The target is a DUF3168 domain-containing protein from Sphingomonas.

Target sequence: MTAREALRAGLMAALRPALTPLGVALFDAVPVRASVPQAVLGEPSDSDWGAAGIEGRELRVVLTLTDEGEQPRRLRTCVQAAEAVGLADVLADGWRVAALSVTATRMGKTGARWTASVEWRVRLWRAGQ

Starting minibinder: PTREELEKELRDFLKKHPGIERKEAKDDFKFLIEEAEKNGLLTADDVKYLLDNFDEIFDEVNS

Folding the sequences together gives this model.
Amino acid sequence: MTAREALRAGLMAALRPALTPLGVALFDAVPVRASVPQAVLGEPSDSDWGAAGIEGRELRVVLTLTDEGEQPRRLRTCVQAAEAVGLADVLADGWRVAALSVTATRMGKTGARWTASVEWRVRLWRAGQ
Amino acid sequence: PTREELEKELRDFLKKHPGIERKEAKDDFKFLIEEAEKNGLLTADDVKYLLDNFDEIFDEVNS
């Protein structure tokens, strides 16, 4: 399993309990139809971060949240919940989390919709494989 | 690994991260070589050598 696949699964597992109680429909692919508020976890990008026989990947991934209304109060609550998630120390296929940070959060309105994004930088590593 | 192989590991790491600040690079590399030691890929002497020479090699690569 790639680091991107392990991260996607790990973030979905962390986001689901944080967002589902807020009524957020959470997806890891753009849905054909979905109610608001909704959140879509984008495809992670990654680059080499390893050294000295340690397989390491640095990843960036964006969660995009969408809601409607005159005020983005519900969306702000969802964003704060997303920003606060942590990852398990060990993800699928032995990928270990060395770092997790929110590197950007944005919010804006386009037409009748409020859209927000939360970007994480994640560093994953595995020994000897 | 030989001393030359260890230095190459550090130079390769730094070249993968152009423009990285010294403190960030040192912290990242230190983490990786300490995990390598824990996994039997490097000795404690290897780790000490790399950390003792980090600043010199950093300056050399980013000069």
């Amino acid at each position: 399993m790639t680091a991107r696949e392990a991260l996607r699964a790990g973030l979905m597992a962390a986001l689901r309990p944080a967002l589902t109680p807020l009524g957020v429909a959470l997806f890891d692919a753009v849905p054909v139809r979905a109610s608001v508020p909704q959140a879509v976890l984008g495809e992670p990008s990654d680059s080499d971060w390893g050294a000295a026989g340690i397989e390491g990947r640095e990843l960036r991934v964006v969660l995009t949240l969408t809601d409607e209304g005159e005020q983005p109060r519900r969306l702000r609550t969802c964003v704060q919940a997303a920003e606060a998630v942590g990852l398990a120390d060990v993800l699928a296929d032995g990928w270990r989390v060395a770092a997790l940070s929110v590197t950007a959060t944005r919010m804006g309105k386009t037409g009748a919709r409020w859209t927000a994004s939360v970007e994480w930088r994640v560093r994953l590593w595995r020994a000897g494989q | 690994p030989t001393r030359e192989e260890l230095e190459k590991e550090l130079r390769d790491f730094l070249k993968k991260h152009p423009g990285i600040e010294r403190k960030e690079a040192k912290d990242d590399f230190k983490f990786l070589i300490e995990e390598a030691e824990k996994n039997g890929l490097l000795t404690a002497d290897d780790v000490k050598y790399l950390l003792d020479n980090f600043d010199e090699i950093f300056d050399e690569v980013n000069s």

Every structure and every effect on binding described here is a computer prediction, not a measurement.

What happens when the binder takes A36Q and L42I together? The modelled interface deteriorates sharply, and the starting sequence remains the working design. A36, in the binder's second helix, sits against the target's A52 and I54, while L42, in the following loop, also meets A52. The candidate has no reliable bound structure to inspect. Glutamine may be too large and polar for the alanine's place, but the isoleucine could share the blame.

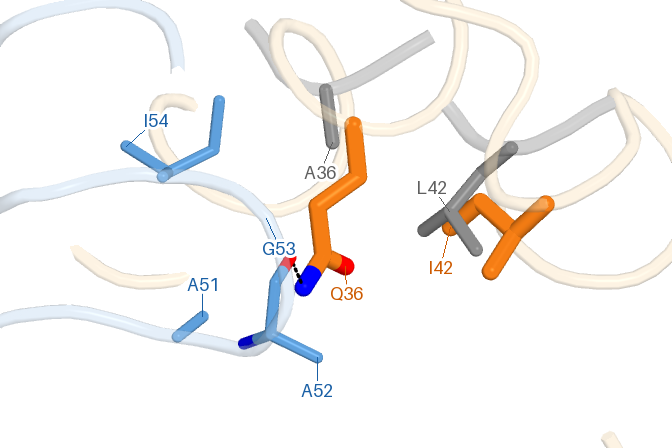
A36Q and L42I beside target residues A51, A52, G53 and I54, with old side chains in gray, new ones in orange and the target's in blue. Here and below, any dashes link polar atoms that lie close in one sampled model; the text goes by what most predictions agree on, which may be fewer bonds.

How does the binder fare with two tyrosines, N39Y and L41Y? It is predicted to bind better, and both changes enter the working design. Late in the second helix, N39 touches only the target's A127, whereas Y39 reaches W125 as well. In the binder's loop, Y41 keeps the leucine's contact with target G53, adds I54 and forms a hydrogen bond to the backbone of G128. The rings probably help by covering more surface, though their separate contributions are unknown.

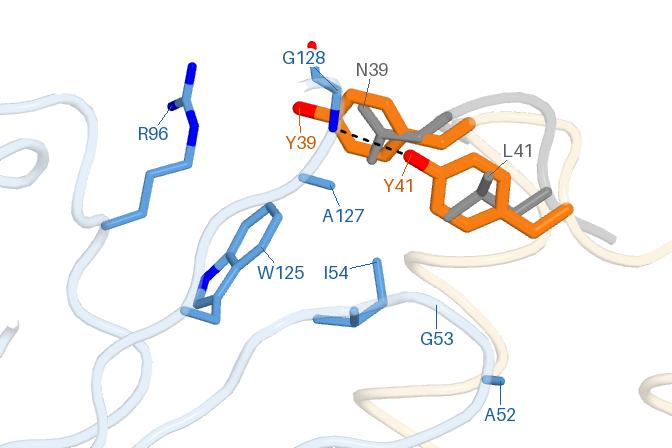
N39Y and L41Y with target residues including G53, I54, W125, A127 and G128.

What about E9V with F29M? This candidate is far inferior by the score and is dropped. E9, in the first helix, hydrogen-bonds to the backbone of the target's A52, and F29, in the second, rests on the target's A51. After the changes, the binder cannot be placed with confidence. Valine's side chain cannot make that hydrogen bond, and methionine replaces a rigid ring with a flexible chain, so either could loosen the hold on this target loop.

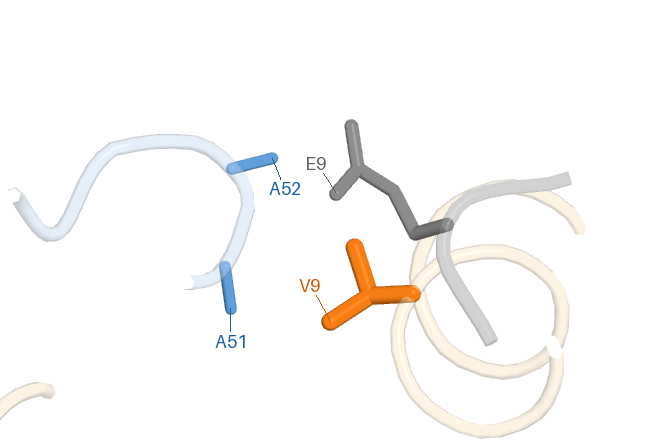
E9V next to the target's A51 and A52.

Where do F13Q and D28S lead? Predicted binding is much worse, so neither is kept. In the working design, F13 in the first helix only grazes the target's W49, G50 and A51. D28 in the second lies against target W49 and forms a salt bridge with R123. No dependable complex emerges for the candidate. Serine gives up the charge and glutamine gives up an aromatic ring, and either loss may matter.

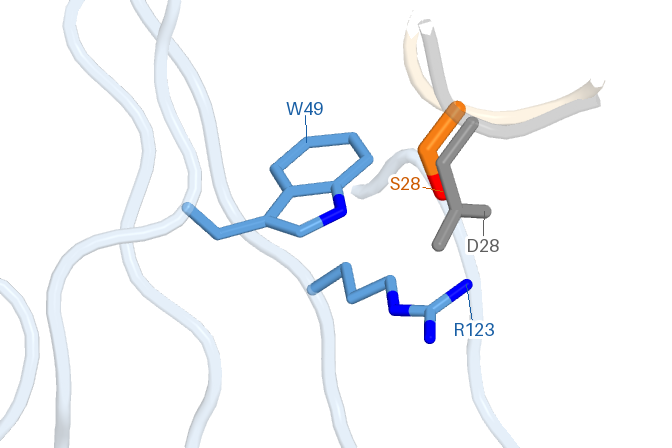
D28S near the target's W49 and R123, with the candidate laid onto the working design's pose.

And if two phenylalanines become aliphatic, through F13I and F29L? The modelled interface deteriorates badly, and both rings stay. F13 lightly brushes the target's W49 to A51 and F29 leans on A51, but how their replacements would sit is uncertain. Both new residues are hydrophobic, which suggests that greasiness alone is not enough at one or both positions. Ring size and shape may support the interface or the binder's own fold.

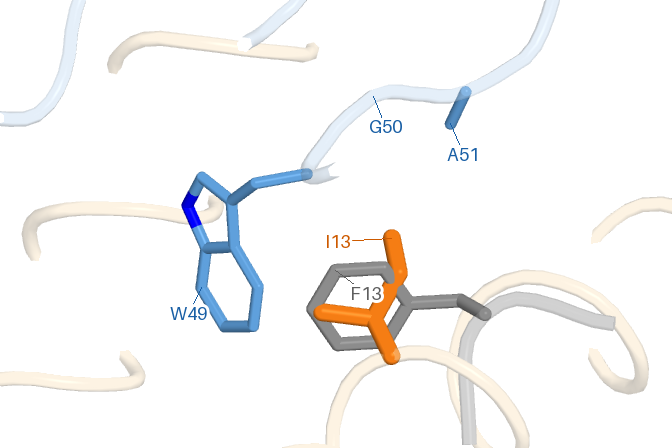
F13I alongside the target's W49, G50 and A51.

What does H17Q do on its own? The candidate is superior by the score and becomes the working design. H17, in the loop after the first helix, rests against the target's W49. Q17 hardly reaches that tryptophan, and the binder's F13 now settles against it instead. One reading is that removing the histidine ring lets a more hydrophobic partner move in. Giving up a contact can be worthwhile when a neighbor takes it over.

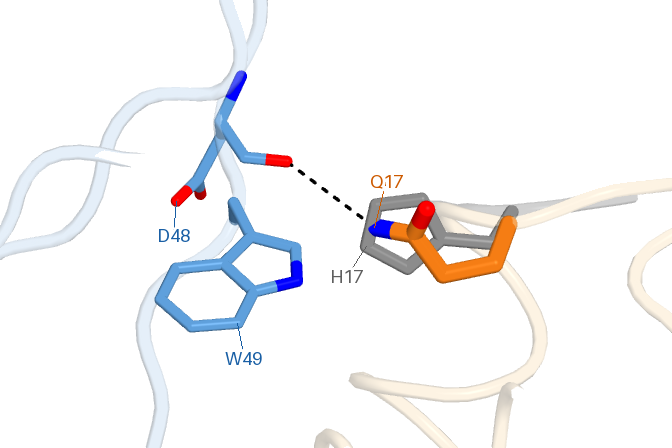
H17Q beside the target's D48 and W49.

How does L32F play out? The binder is predicted to bind far worse, so leucine stays. From the second helix, L32 touches the target's W49, G50, A51 and I54. Phenylalanine keeps these partners and adds G56, but the surrounding contacts shift. The binder's F13 trades target W49 for A51, its A36 loses target I54, and its L42 loses target A52. The larger ring seems to act as a wedge, reaching further at its neighbors' expense.

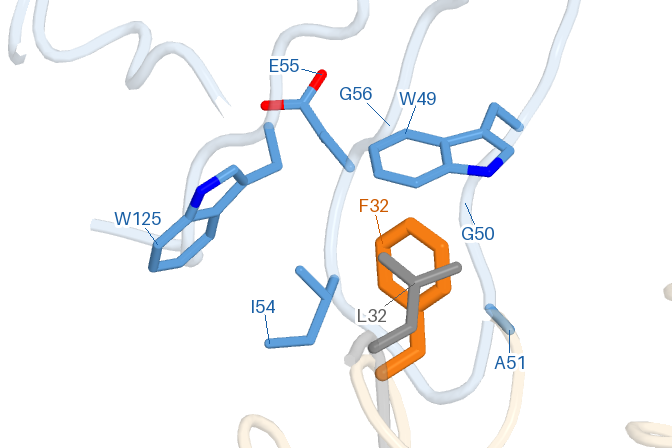
L32F among target residues including W49, G50, A51, I54 and G56.

What comes of pairing L32N with A36W? The result is far inferior by the score, and the pair is discarded. L32 and A36 together cover the target's loop from W49 to A52, along with I54, while the candidate finds no convincing way to dock. Asparagine puts a polar amide in a largely nonpolar spot, and tryptophan needs far more room than alanine. Either mismatch could account for the outcome.

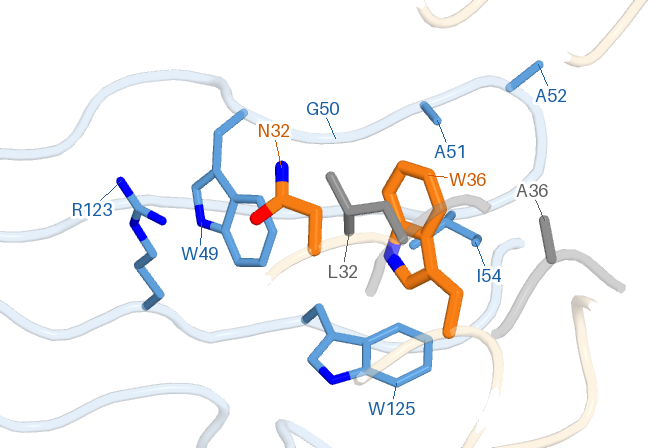
L32N and A36W with target residues including W49, A51, A52 and I54.

What is the effect of F13W with E35L? The modelled interface improves, and both changes carry forward. W13 keeps the phenylalanine's contact with target W49, adds A51 and hydrogen-bonds to the W49 backbone, something a phenylalanine ring cannot do. In the second helix, L35 meets the same target residues as E35, I54 and W125, with a nonpolar side chain that probably suits them better. Elsewhere, binder E9 nestles against target A52, while binder D28 loses a hydrogen bond to target W49 and binder A36 loses touch with target I54. The gain cannot be assigned to either change alone.

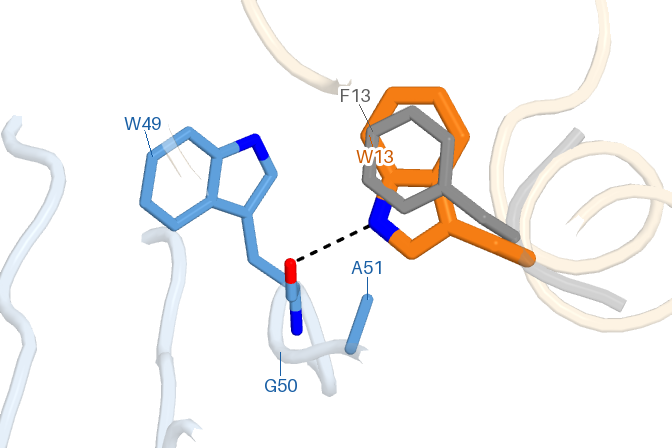
F13W beside the target's W49, G50 and A51.

How do two arginines, E9R and Q17R, affect things? Predicted binding gets much worse, and the working design stands. E9 touches the target's A52 and hydrogen-bonds to its backbone, but R9 has no lasting contact with the target. R17 does gain a hydrogen bond to the backbone of target D48. However, the binder's W13 loses both its hydrogen bond and its packing with target W49, and its K16 no longer lies against D48. The new bond apparently cannot offset the losses along the first helix.

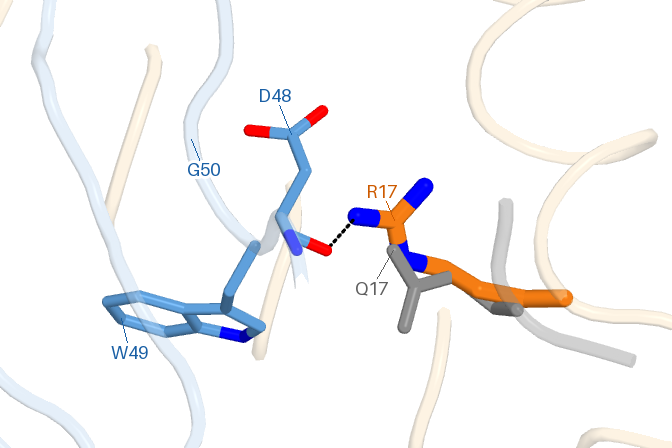
Q17R near the target's D48, W49 and G50.

What follows from shortening an acidic side chain with E7D? The modelled interface is essentially unchanged, and E7 is retained. Neither residue makes a persistent contact with the target from this first-helix position. The change also preserves the charge, so there is little reason to expect a difference.

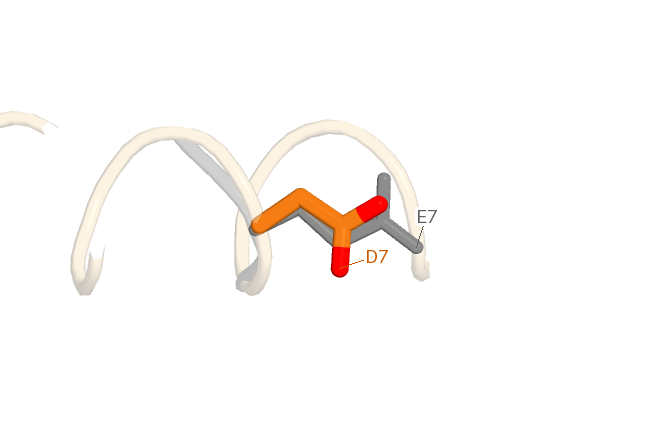
E7D on the binder, with no target residue close enough to be drawn.

What about L32V together with L35K? This candidate is predicted to bind worse and is set aside. V32 still touches the target's W49, A51 and I54 but no longer reaches G50. K35 keeps the contacts with target I54 and W125, while bringing a charge to that nonpolar patch. The binder's F29 also loses target A51, although its Y41 picks up target A52. An underfilled space at position 32, the charge at 35 or both may be responsible.

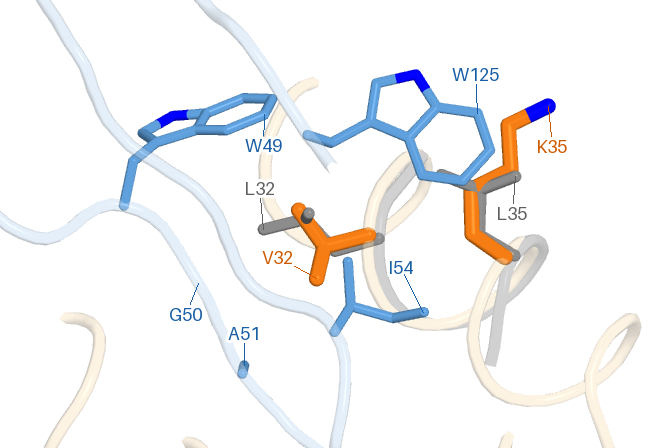
L32V and L35K with the target's W49, G50, A51, I54 and W125.

How does the design respond to L35D and L42I? The modelled interface deteriorates severely, so both leucines remain. L35 lies across the target's I54 and W125 and L42 meets its A52, but the candidate's placement is too uncertain to read. Glutamate and lysine both keep the contacts at position 35, so aspartate may be too short to do so while holding its charge clear. L42I has also appeared in an earlier setback, and its branching near the backbone could contribute.

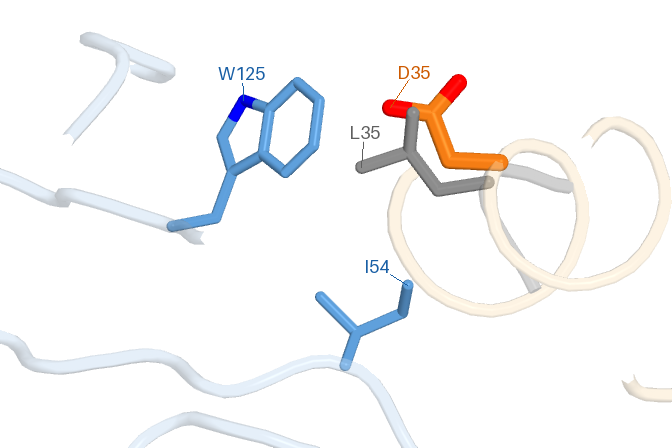
L35D by the target's I54 and W125, with the candidate superimposed on the working design's pose.

What do A25G and D28Q bring to the second helix? The binder is predicted to bind better, and both join the working design. D28 rests on the target's W49 and pairs with the charge of R123. Q28 instead hydrogen-bonds to W49 and lies along R123. The binder's E24 also loses its salt bridge to target R121, so those two charge pairs appear dispensable. Glutamine's longer reach is a plausible explanation, since position 25 has no stable target contact before or after, but an indirect effect of the glycine cannot be excluded.

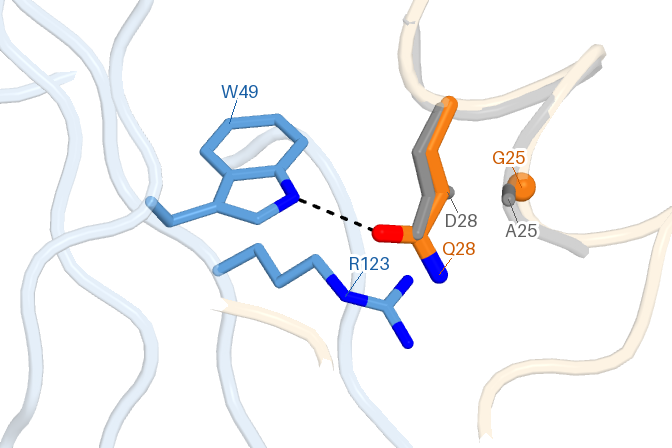
D28Q and A25G with the target's W49 and R123.

Where does E24M with L42H leave the binder? It is far inferior by the score, and neither change is adopted. E24, in the second helix, forms a salt bridge with the target's R123, and L42 gives the target's A52 a nonpolar partner. The candidate yields no trustworthy binding arrangement. Methionine cannot pair with arginine's charge, and histidine is more polar than leucine, so there is a possible cause at each site.

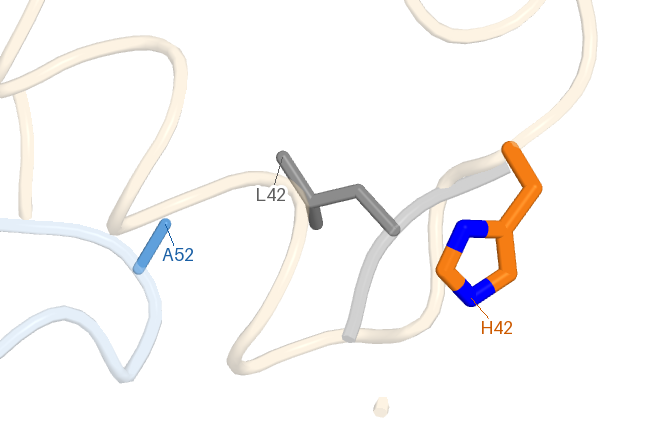
L42H near the target's A52, with the candidate overlaid on the working design's pose.

What happens with Q28L and I33F? Predicted binding worsens greatly, and the working design is kept. Q28 hydrogen-bonds to the target's W49 and touches R123, while I33, also in the second helix, only skims target A52. The new residues' contacts are unclear because the complex is not reliably modelled. Leucine lacks the amide for that hydrogen bond, and phenylalanine might crowd the target loop or the binder's own core.

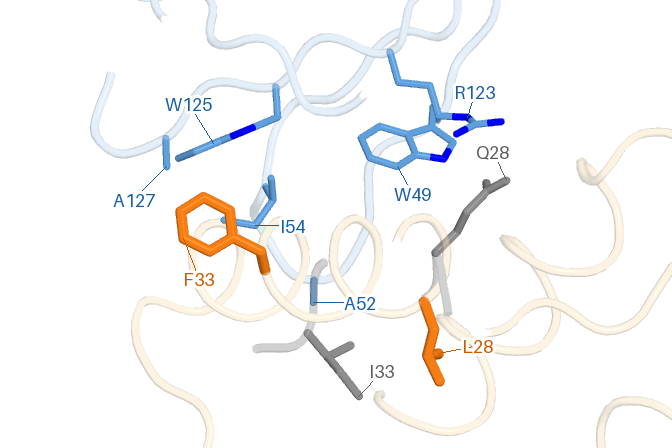
Q28L and I33F laid onto the working design's pose, with target residues including W49, A52 and R123.

The best design overall carries F13W, H17Q, A25G, D28Q, E35L, N39Y and L41Y. It is predicted to bind far better than the starting minibinder, and its interface is modelled with confidence.

Final sequence: PTREELEKELRDWLKKQPGIERKEGKDQFKFLIELAEKYGYLTADDVKYLLDNFDEIFDEVNS

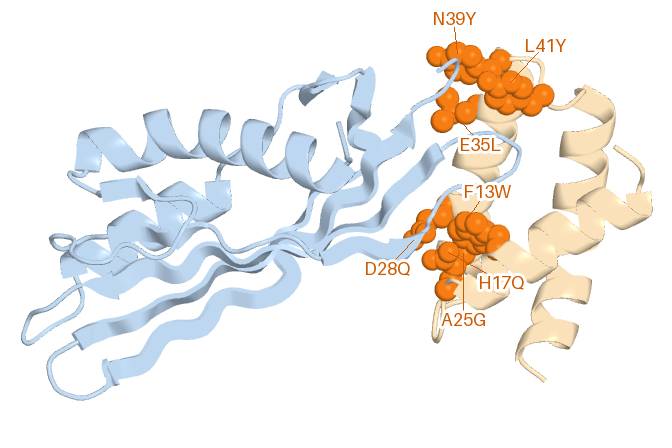
The whole final complex, with the target in pale blue, the binder in pale orange and the side chains that differ from the start as orange spheres.

So what does this target want from a binder? The predictions favor a close fit around its loop from W49 to I54, extending onto W125 and A127. At the center, they favor leucine at binder position 32, surrounded by the nonpolar F29, L35, L42 and a small A36. The binder's F31 meets the target's W49, A98 and W125, though no candidate tests it. Aromatic side chains are favored at binder positions 13, 39 and 41, where W13 and Y41 also hydrogen-bond to the target's backbone.

Among the binder's polar residues, the favored arrangement has E9 bonding to the backbone of target A52, Q28 bonding to target W49, and K16 and E24 forming salt bridges with target D48 and R123, respectively. Glutamine is preferred to histidine at binder position 17, perhaps because it leaves room for the ring at 13.

The clearest thing to avoid is phenylalanine at binder position 32. Paired changes, where blame is less certain, also argue against smaller or polar residues at 32, bulk at 36, lysine or aspartate at 35, serine or leucine at 28, removing the rings at 13 and 29, and replacing E9, E24 or L42. In these predictions, an added contact is only worth having if the fit around it holds.